# Designing a minibinder against ribosomal protein uS7

The surface this binder covers on uS7, a protein of the small ribosomal subunit, spans several helices, neighbouring strands and an aromatic-rich stretch near the C-terminus. The binder has 63 residues, forming two helices joined by an acidic loop. All structures and binding outcomes here come from computation, and none from experiment.

Target sequence: MTRKGDYEKRKPVEPDSKFKSTQVQRFINRVMRNGKKSTAQRIVYSSFDLVKEKTKQEPIEIFKKAIRNVTPLVKVKARRIGGSTYQVPIEVGQFEGESLGSRWLINAAKSRSGKSFSEKLASELSDAFNGQGTAVKKKEDTHKMAEANKAFAHYRY

Starting binder: GIEEEIAELEEAESIAEKFLSDTLEELADGDDDDDDDNNIENIAITKRQLRIIRRALRRLRSQ

The two are predicted to dock like this:
């Protein structure tokens, strides 16, 4: 069970050095492995350069829309009601939703064929910007599962 | 009618199967440390839901 520590995780981070965006900085932090922040920063900025070349648009605007497109608004959560456990749809707050969507983007990029992680991430970000790609599909499937819970209830009674 | 119920259950089955597959994949990855408890519980409940759906489909299809 979560404790008040969750609110400490929501502490503002310093904006990233290039775009002055806390959203970009949080994404860099999620890419980071083993405390290698400079490596994660280079990967993200390289992917943004590749996205700019491909789309001819400012990468920060591509990134913002990609994040919006992968951010779930609802998900299923287990809830105990009268001694039984059910899945119920719940609203997802903006911070948690962006965290989930960012994770899905990173995981989707890892699954792609390609040479560098920066190239894979750029491809996934470009697809997400266009409402496509594995991370957007994961967001869509999450919403479909929440909606499908209504049908499950019909067959319990 | 019955045909509409079968179609609705088939769609729910497909959605639940995809959710189960994706959630098992996320749990197996090892990179996703944060929501393992929620994922484990969702896997168990979704497996139970699939059993219920499949039983209902067998009954409706036997008409």
């Amino acid at each position: 069970m979560t404790r008040k520590g969750d609110y400490e995780k929501r502490k503002p981070v310093e904006p990233d050095s290039k775009f002055k965006s806390t959203q970009v900085q949080r994404f860099i932090n999620r890419v980071m492995r083993n405390g290698k922040k400079s490596t994660a920063q280079r990967i993200v900025y390289s992917s943004f350069d590749l996205v700019k070349e491909k789309t001819k648009q400012e990468p920060i605007e591509i990134f913002k829309k990609a994040i919006r497109n992968v951010t779930p608004l609802v998900k299923v959560k287990a809830r105990r009601i009268g001694g039984s456990t059910y899945q119920v749809p719940i609203e997802v707050g903006q911070f948690e939703g962006e965290s989930l969507g960012s994770r899905w983007l990173i995981n989707a990029a890892k699954s792609r064929s390609g040479k560098s992680f920066s190239e894979k991430l750029a491809s996934e970000l470009s697809d997400a910007f266009n409402g496509q790609g594995t991370a957007v599909k994961k967001k869509e499937d999450t919403h479909k599962m929440a909606e499908a819970n209504k049908a499950f209830a019909h067959y319990r009674y | 009618g019955i045909e509409e119920e079968i179609a609705e259950l088939e769609e729910a089955e497909s959605i639940a199967e995809k959710f189960l597959s994706d959630t098992l994949e996320e749990l197996a990855d090892g990179d996703d440390d944060d929501d393992d408890d929620n994922n484990i519980e969702n896997i168990a409940i979704t497996k139970r839901q699939l059993r219920i759906i499949r039983r209902a489909l067998r009954r409706l299809r036997s008409q």

Edited positions always belong to the binder. Each mutant is made from the best design so far and compared with it.

## D to E at position 32, T to P at position 46

Q: Loop residue D32 forms a salt bridge with target R103, and T46 in the second helix hydrogen-bonds to target Q87. Would E32 with P46 improve predicted binding?

A: Probably not; it looks far worse and is dropped. The mutant cannot be placed reliably on the target. Proline lacks threonine's hydroxyl and disrupts helices, making it the likelier culprit, though neither edit is tested alone.

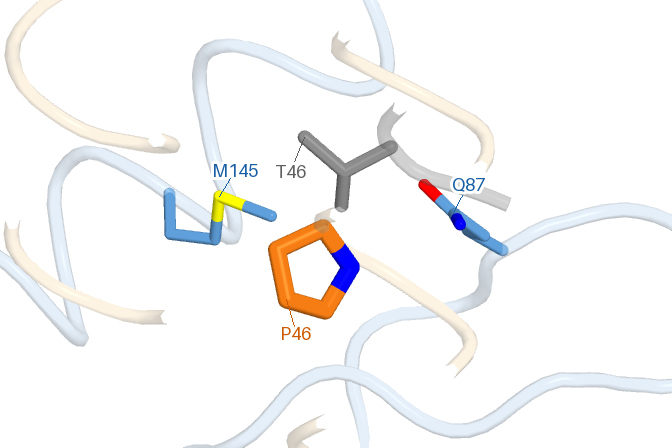
T to P at position 46 near target Q87 and M145, with the old side chain gray, the new one orange and target residues blue. Dashes in these pictures mark polar contacts in a single prediction; the text goes by what most predictions agree on, which may be fewer bonds.

## D to N at position 22

Q: D22, in the first helix, sits near the like-charged target D141. In predicted binding, is N22 an improvement or a regression?

A: An improvement, and it is carried forward. N22 hydrogen-bonds to target D141 and rests against target K138, while nearby salt bridges rearrange. The amide probably turns repulsion into attraction without adding bulk.

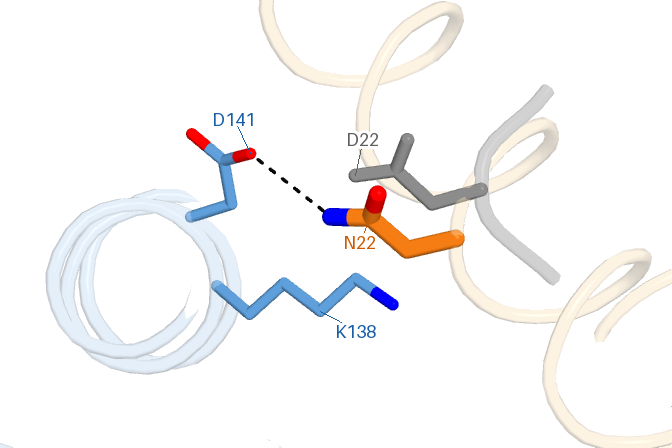
D to N at position 22, with target K138 and D141.

## D to N at position 32

Q: D32 pairs with target R103. Is N32 expected to help or harm binding?

A: Neither, really, so D32 stays. N32 has no lasting target contact, which suggests this loop salt bridge contributes little.

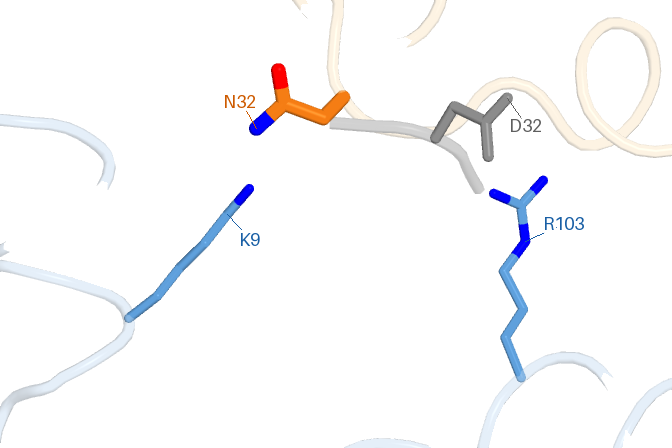
D to N at position 32, with target K9 and R103.

## N to Y at position 22, D to E at position 33

Q: N22 touches target K138 and D141, while D33 has no regular partner. How do Y22 and E33 affect modelled binding strength?

A: It falls sharply, and both are discarded. Y22 still hydrogen-bonds to target D141 and E33 stays free, but binder I15 loses target A148 and binder I45 loses target Y86. The large ring may displace the binder, although its effect is not isolated.

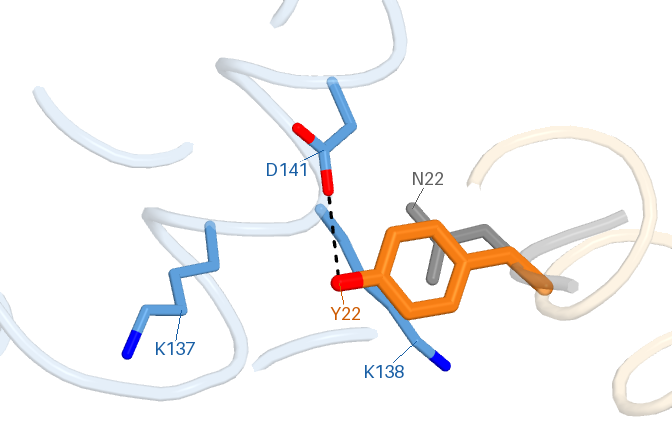
N to Y at position 22, with target K137, K138 and D141.

## T to H at position 46

Q: T46 hydrogen-bonds to target Q87. Which is predicted to bind more tightly, the H46 mutant or the best design so far?

A: The best design so far, by a wide margin. No dependable bound arrangement emerges for the mutant. Like proline, histidine probably cannot reproduce the fit of a small hydroxyl side chain here.

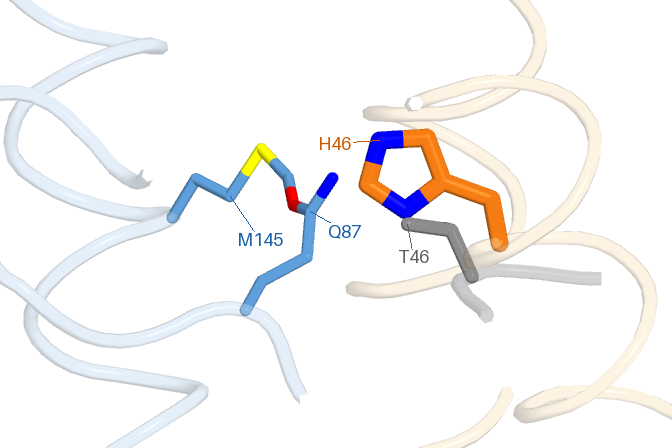
T to H at position 46, with target Q87 and M145.

## F to Y at position 19

Q: F19, in the first helix, lies against target V76 and M145. Would Y19 make a better binder in the prediction?

A: Probably not; it looks unchanged, and F19 stays. Tyrosine touches the same residues, so the ring appears to do the work while the hydroxyl is merely tolerated.

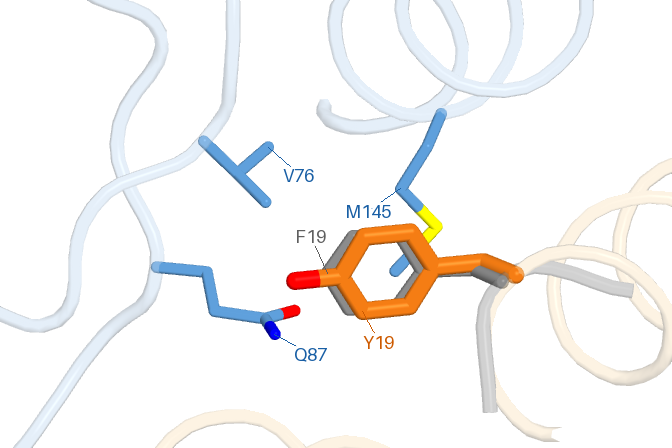
F to Y at position 19, with target V76, Q87 and M145.

## E to D at position 26

Q: E26, in the first helix, hydrogen-bonds to target W104. Is D26 a computed improvement or a regression?

A: An improvement, and it joins the design. D26 keeps that bond and adds a salt bridge with target K138, while binder D29 pairs with target R103. The shorter side chain seems to position its carboxylate for both partners.

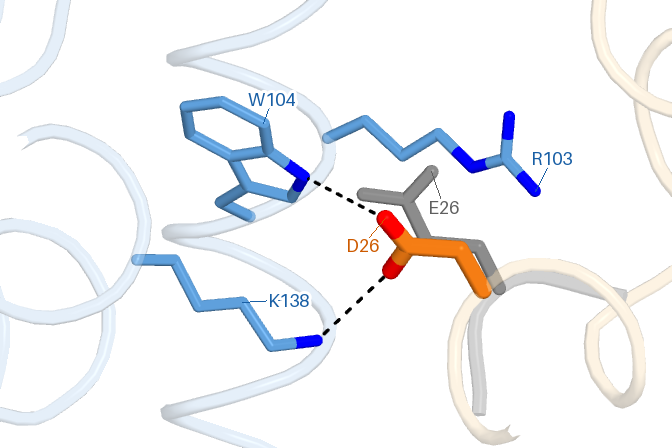
E to D at position 26, with target R103, W104 and K138.

## N to D at position 22

Q: N22 hydrogen-bonds to target D141. With D26 now present, is restoring D22 predicted to help or harm binding?

A: It harms it greatly, so N22 remains. D22 contacts target K138 but again faces the negative charge of target D141, and binder N38 loses target K77 and A78. Repulsion probably outweighs any attraction to the lysine.

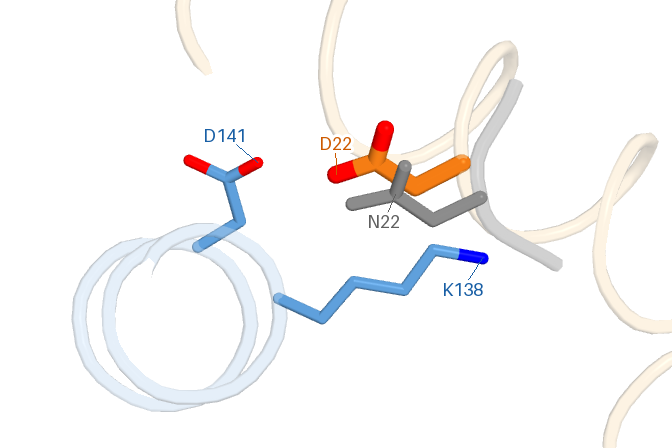
N to D at position 22, with target K138 and D141.

## E to Y at position 5, Q to D at position 49

Q: E5 only grazes target Y155. Q49, in the second helix, hydrogen-bonds to target Q87 and lies against target F152. What do Y5 and D49 do to predicted binding strength?

A: It decreases, and neither is kept. Y5 finds no stable partner, D49 hardly reaches target Q87, and both position 49 and binder A12 lose target F152. Aspartate may be too short and too charged here, but the edits cannot be separated.

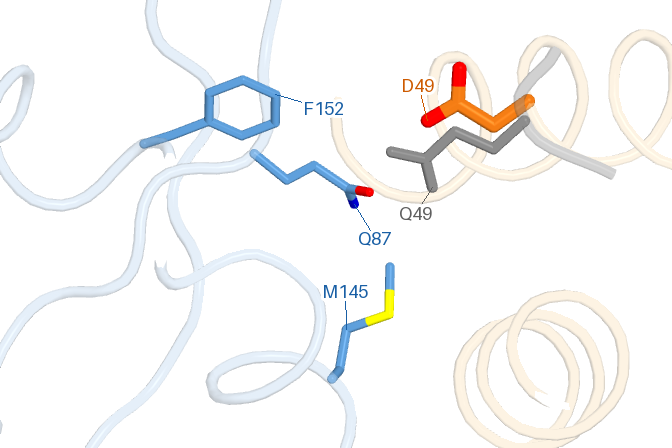
Q to D at position 49, with target Q87, M145 and F152.

## N to R at position 22

Q: N22 sits against target K138 and D141. Which should bind more tightly, the R22 mutant or the best design so far?

A: The best design so far, with a large predicted lead. R22 forms a salt bridge with target D141, but the bridges from binder E25 to target K138 and binder D29 to target R103 disappear. A long cation beside target K137 and K138 may cost more than it gains.

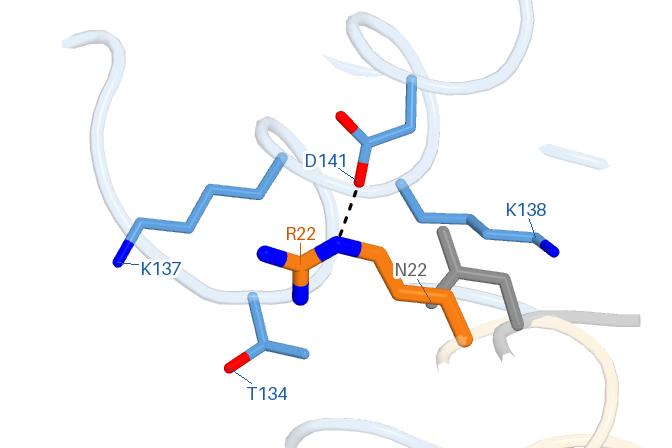
N to R at position 22, with target T134, K137, K138 and D141.

## L to Q at position 9, R to E at position 48

Q: L9 rests on target Y155. R48 hydrogen-bonds to the backbone of target T85 and lies near the like-charged target R156. Would Q9 with E48 improve modelled binding?

A: Probably not; it looks much worse and is set aside. Its placement on the target becomes uncertain. Losing either the hydrophobic leucine or arginine's hydrogen-bond donors could be responsible.

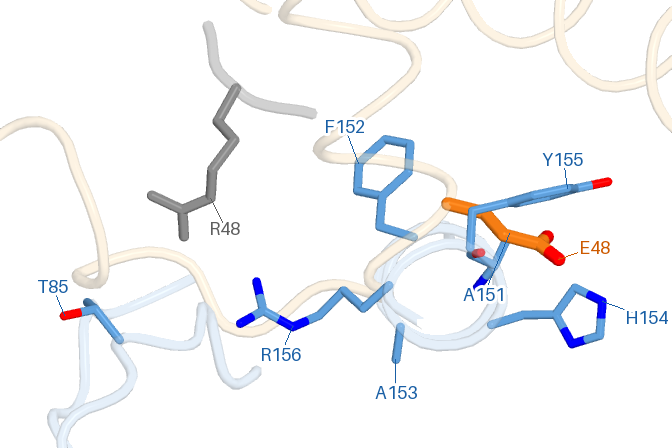
R to E at position 48, laid onto the earlier design's pose, with target T85, F152, Y155 and R156.

## N to Q at position 22

Q: N22 offers its amide to target D141. In predicted binding, is Q22 an improvement or a regression?

A: A large regression, so N22 stays. Q22 retains the hydrogen bond, while binder D29 loses its salt bridge with target R103. The contacts hardly explain so large a drop, though even one extra methylene may strain the fit.

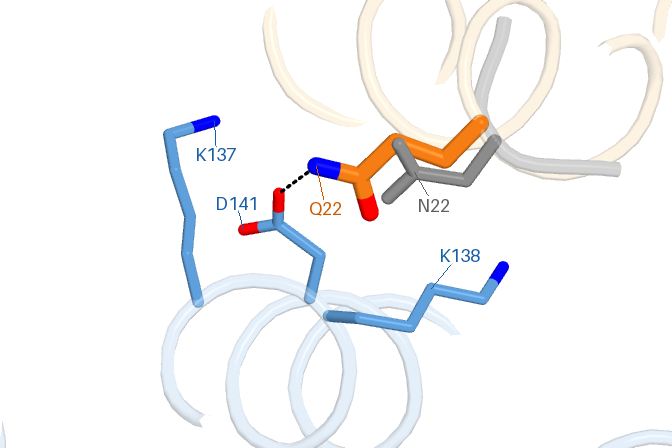
N to Q at position 22, with target K137, K138 and D141.

## I to L at position 52

Q: I52, in the second helix, touches target Y155. Does L52 help or harm computed binding?

A: Neither, really, and I52 is retained. L52 meets the same ring, now joined by binder I53. Either hydrophobic shape seems adequate.

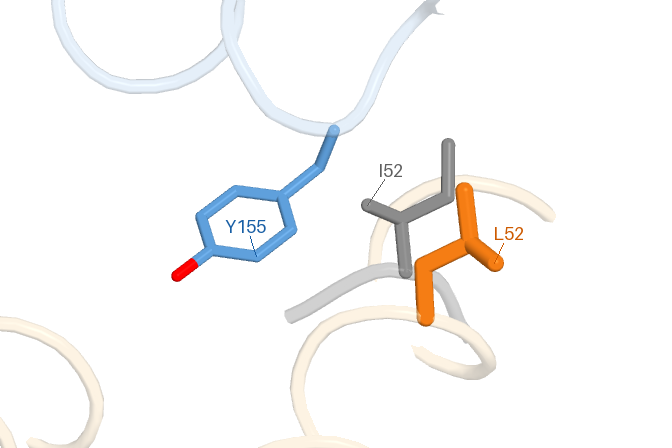
I to L at position 52, with target Y155.

## L to H at position 9

Q: L9, in the first helix, leans on target Y155. What is the expected impact of H9 on binding strength?

A: It drops steeply, and the edit is rejected. The mutant has no trustworthy docking position. Together with the mutant containing Q9, this suggests a need for a nonpolar side chain here.

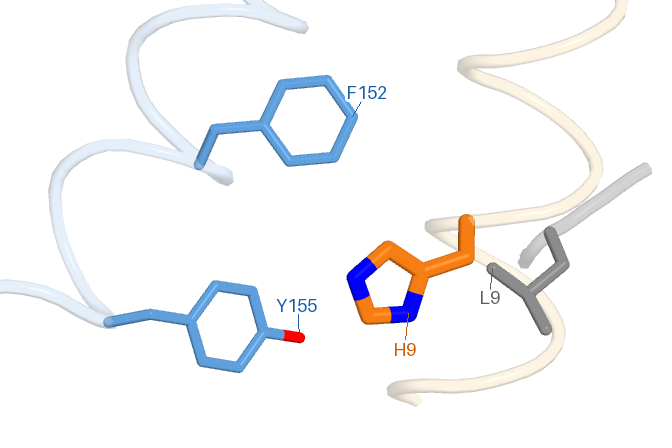
L to H at position 9, with target F152 and Y155.

## D to N at position 32, D to E at position 35

Q: D32 now just brushes target R103, and D35 in the second helix sits near the like-charged target E96. Which is predicted to bind more tightly, the mutant with N32 and E35 or the best design so far?

A: The mutant, and both edits are carried forward. N32 has no consistent partner. E35 remains near target E96 but forms a salt bridge with target K75 and touches target L100. Glutamate's longer reach probably explains the gain, since N32 alone was neutral, albeit in an earlier design.

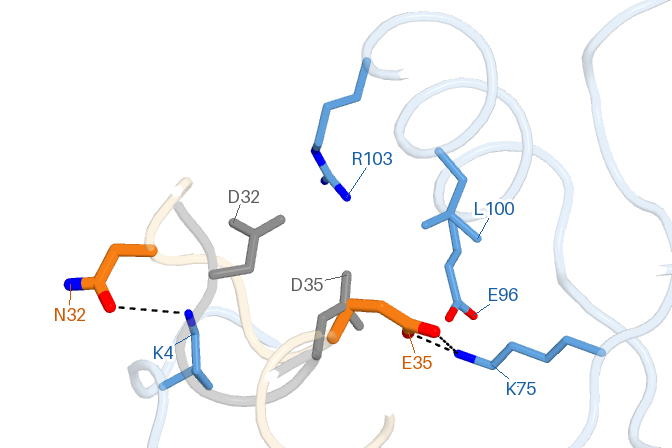
D to E at position 35 and D to N at position 32, with target K75, E96, L100 and R103.

## D to P at position 33, E to Q at position 41

Q: D33, at the start of the second helix, has no regular target contact, and E41 rests against target A78. Would P33 with Q41 improve predicted binding?

A: Probably, yes, and both are kept. Contacts at these positions are unchanged and explain little, though binder D31 gains a hydrogen bond to target N107. Proline may steady the helix start, or shedding negative charge may help; neither edit can take sole credit.

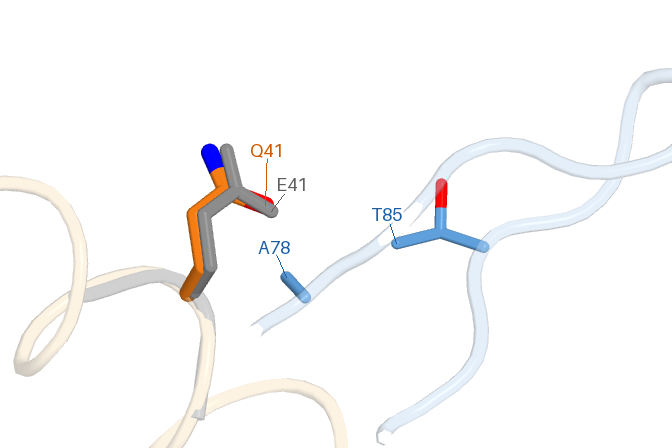
E to Q at position 41, with target A78 and T85.

## I to V at position 15, D to R at position 26

Q: I15 nestles against target K144, M145 and A148, while D26 engages target W104 and K138. Is the mutant with V15 and R26 a modelled improvement or a regression?

A: A severe regression, and it is dropped. No convincing complex is predicted. Valine may underfill its site, arginine may repel target K138, or both.

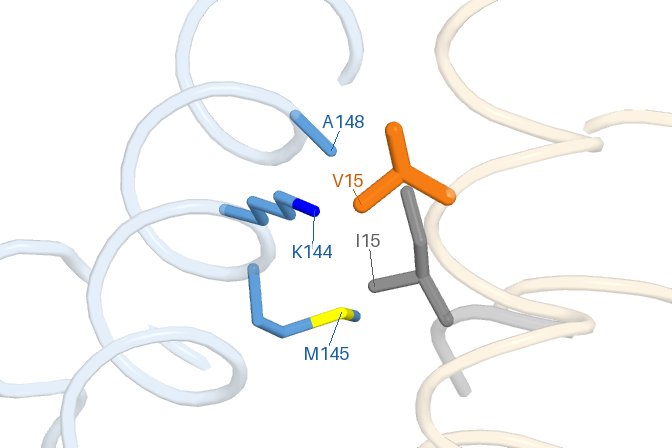
I to V at position 15, with target K144, M145 and A148.

## N to F at position 22

Q: N22 touches target K138 and hydrogen-bonds to target D141. Is F22 expected to help or harm binding?

A: It harms it badly, so N22 stays. The ring touches target K138, D141 and T142 but cannot make that hydrogen bond. As with the other larger side chains, bulk seems poorly accommodated.

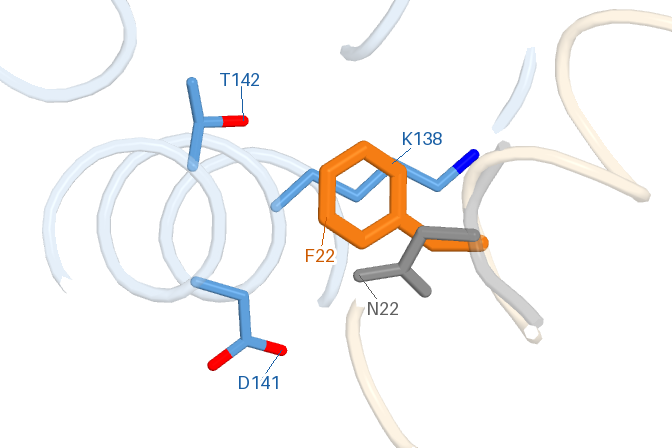
N to F at position 22, with target K138, D141 and T142.

## E to D at position 8, E to R at position 25

Q: In the first helix, E8 touches and hydrogen-bonds to target Y155, and E25 forms a salt bridge with target K138. How do D8 and R25 affect predicted binding strength?

A: It decreases, and neither is adopted. Both positions lose their partners, binder L9 loses target Y155, and binder D26 loses target W104. Shorter reach and reversed charge are both plausible causes.

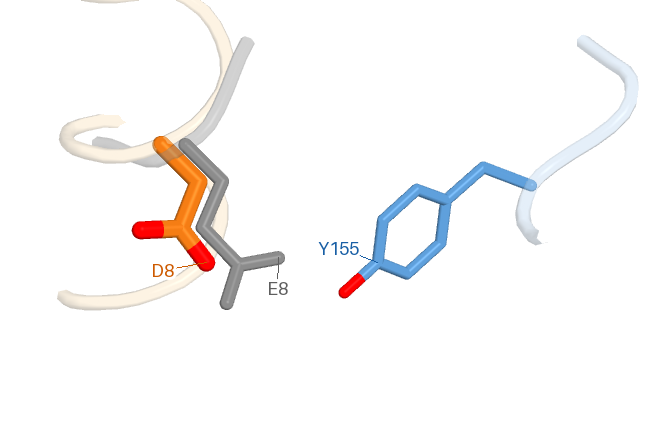
E to D at position 8, with target Y155.

## What this target wants from a binder

The best design overall carries N22, D26, N32, P33, E35 and Q41. It is predicted to bind far better than the start, with a confidently modelled interface.

Final binder: GIEEEIAELEEAESIAEKFLSNTLEDLADGDNPDEDDNNIQNIAITKRQLRIIRRALRRLRSQ

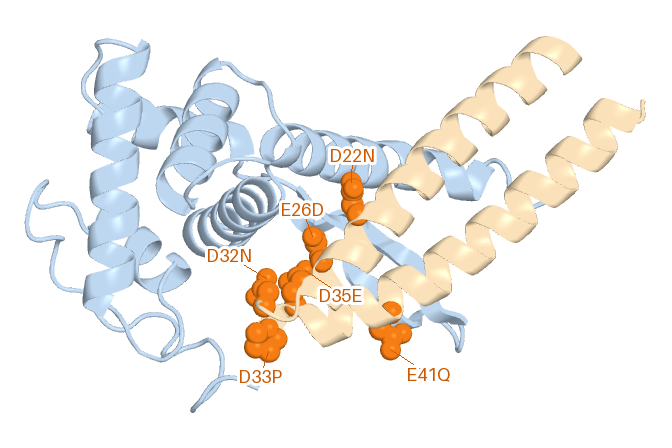
The whole final complex, with the target pale blue, the binder pale orange and side chains that differ from the start as orange spheres.

The predictions favor nonpolar contacts from binder L9 to target Y155, binder A12 and I53 to target F152, and binder I15 and F19 to the patch around target M145. Binder I45 covers target A78, T85 and Q87, while binder N42, T46 and Q49 hydrogen-bond to that glutamine. Tyrosine at position 19 and leucine at position 52 are tolerated without gain.

Binder position 22 appears the most exacting: a small, neutral amide facing target D141 beats every charged, longer or aromatic alternative tried. Acids of suitable length are favored nearby and across the loop, with binder E25 and D26 meeting target K138 and binder E35 reaching target K75. Position 32 needs no charge.

The predictions argue against histidine at binder positions 9 and 46. Less certainly, because these edits came in pairs, they also discourage proline at 46, glutamine at 9, shorter side chains at 8, 15 and 49, and charge reversals at 25, 26 and 48.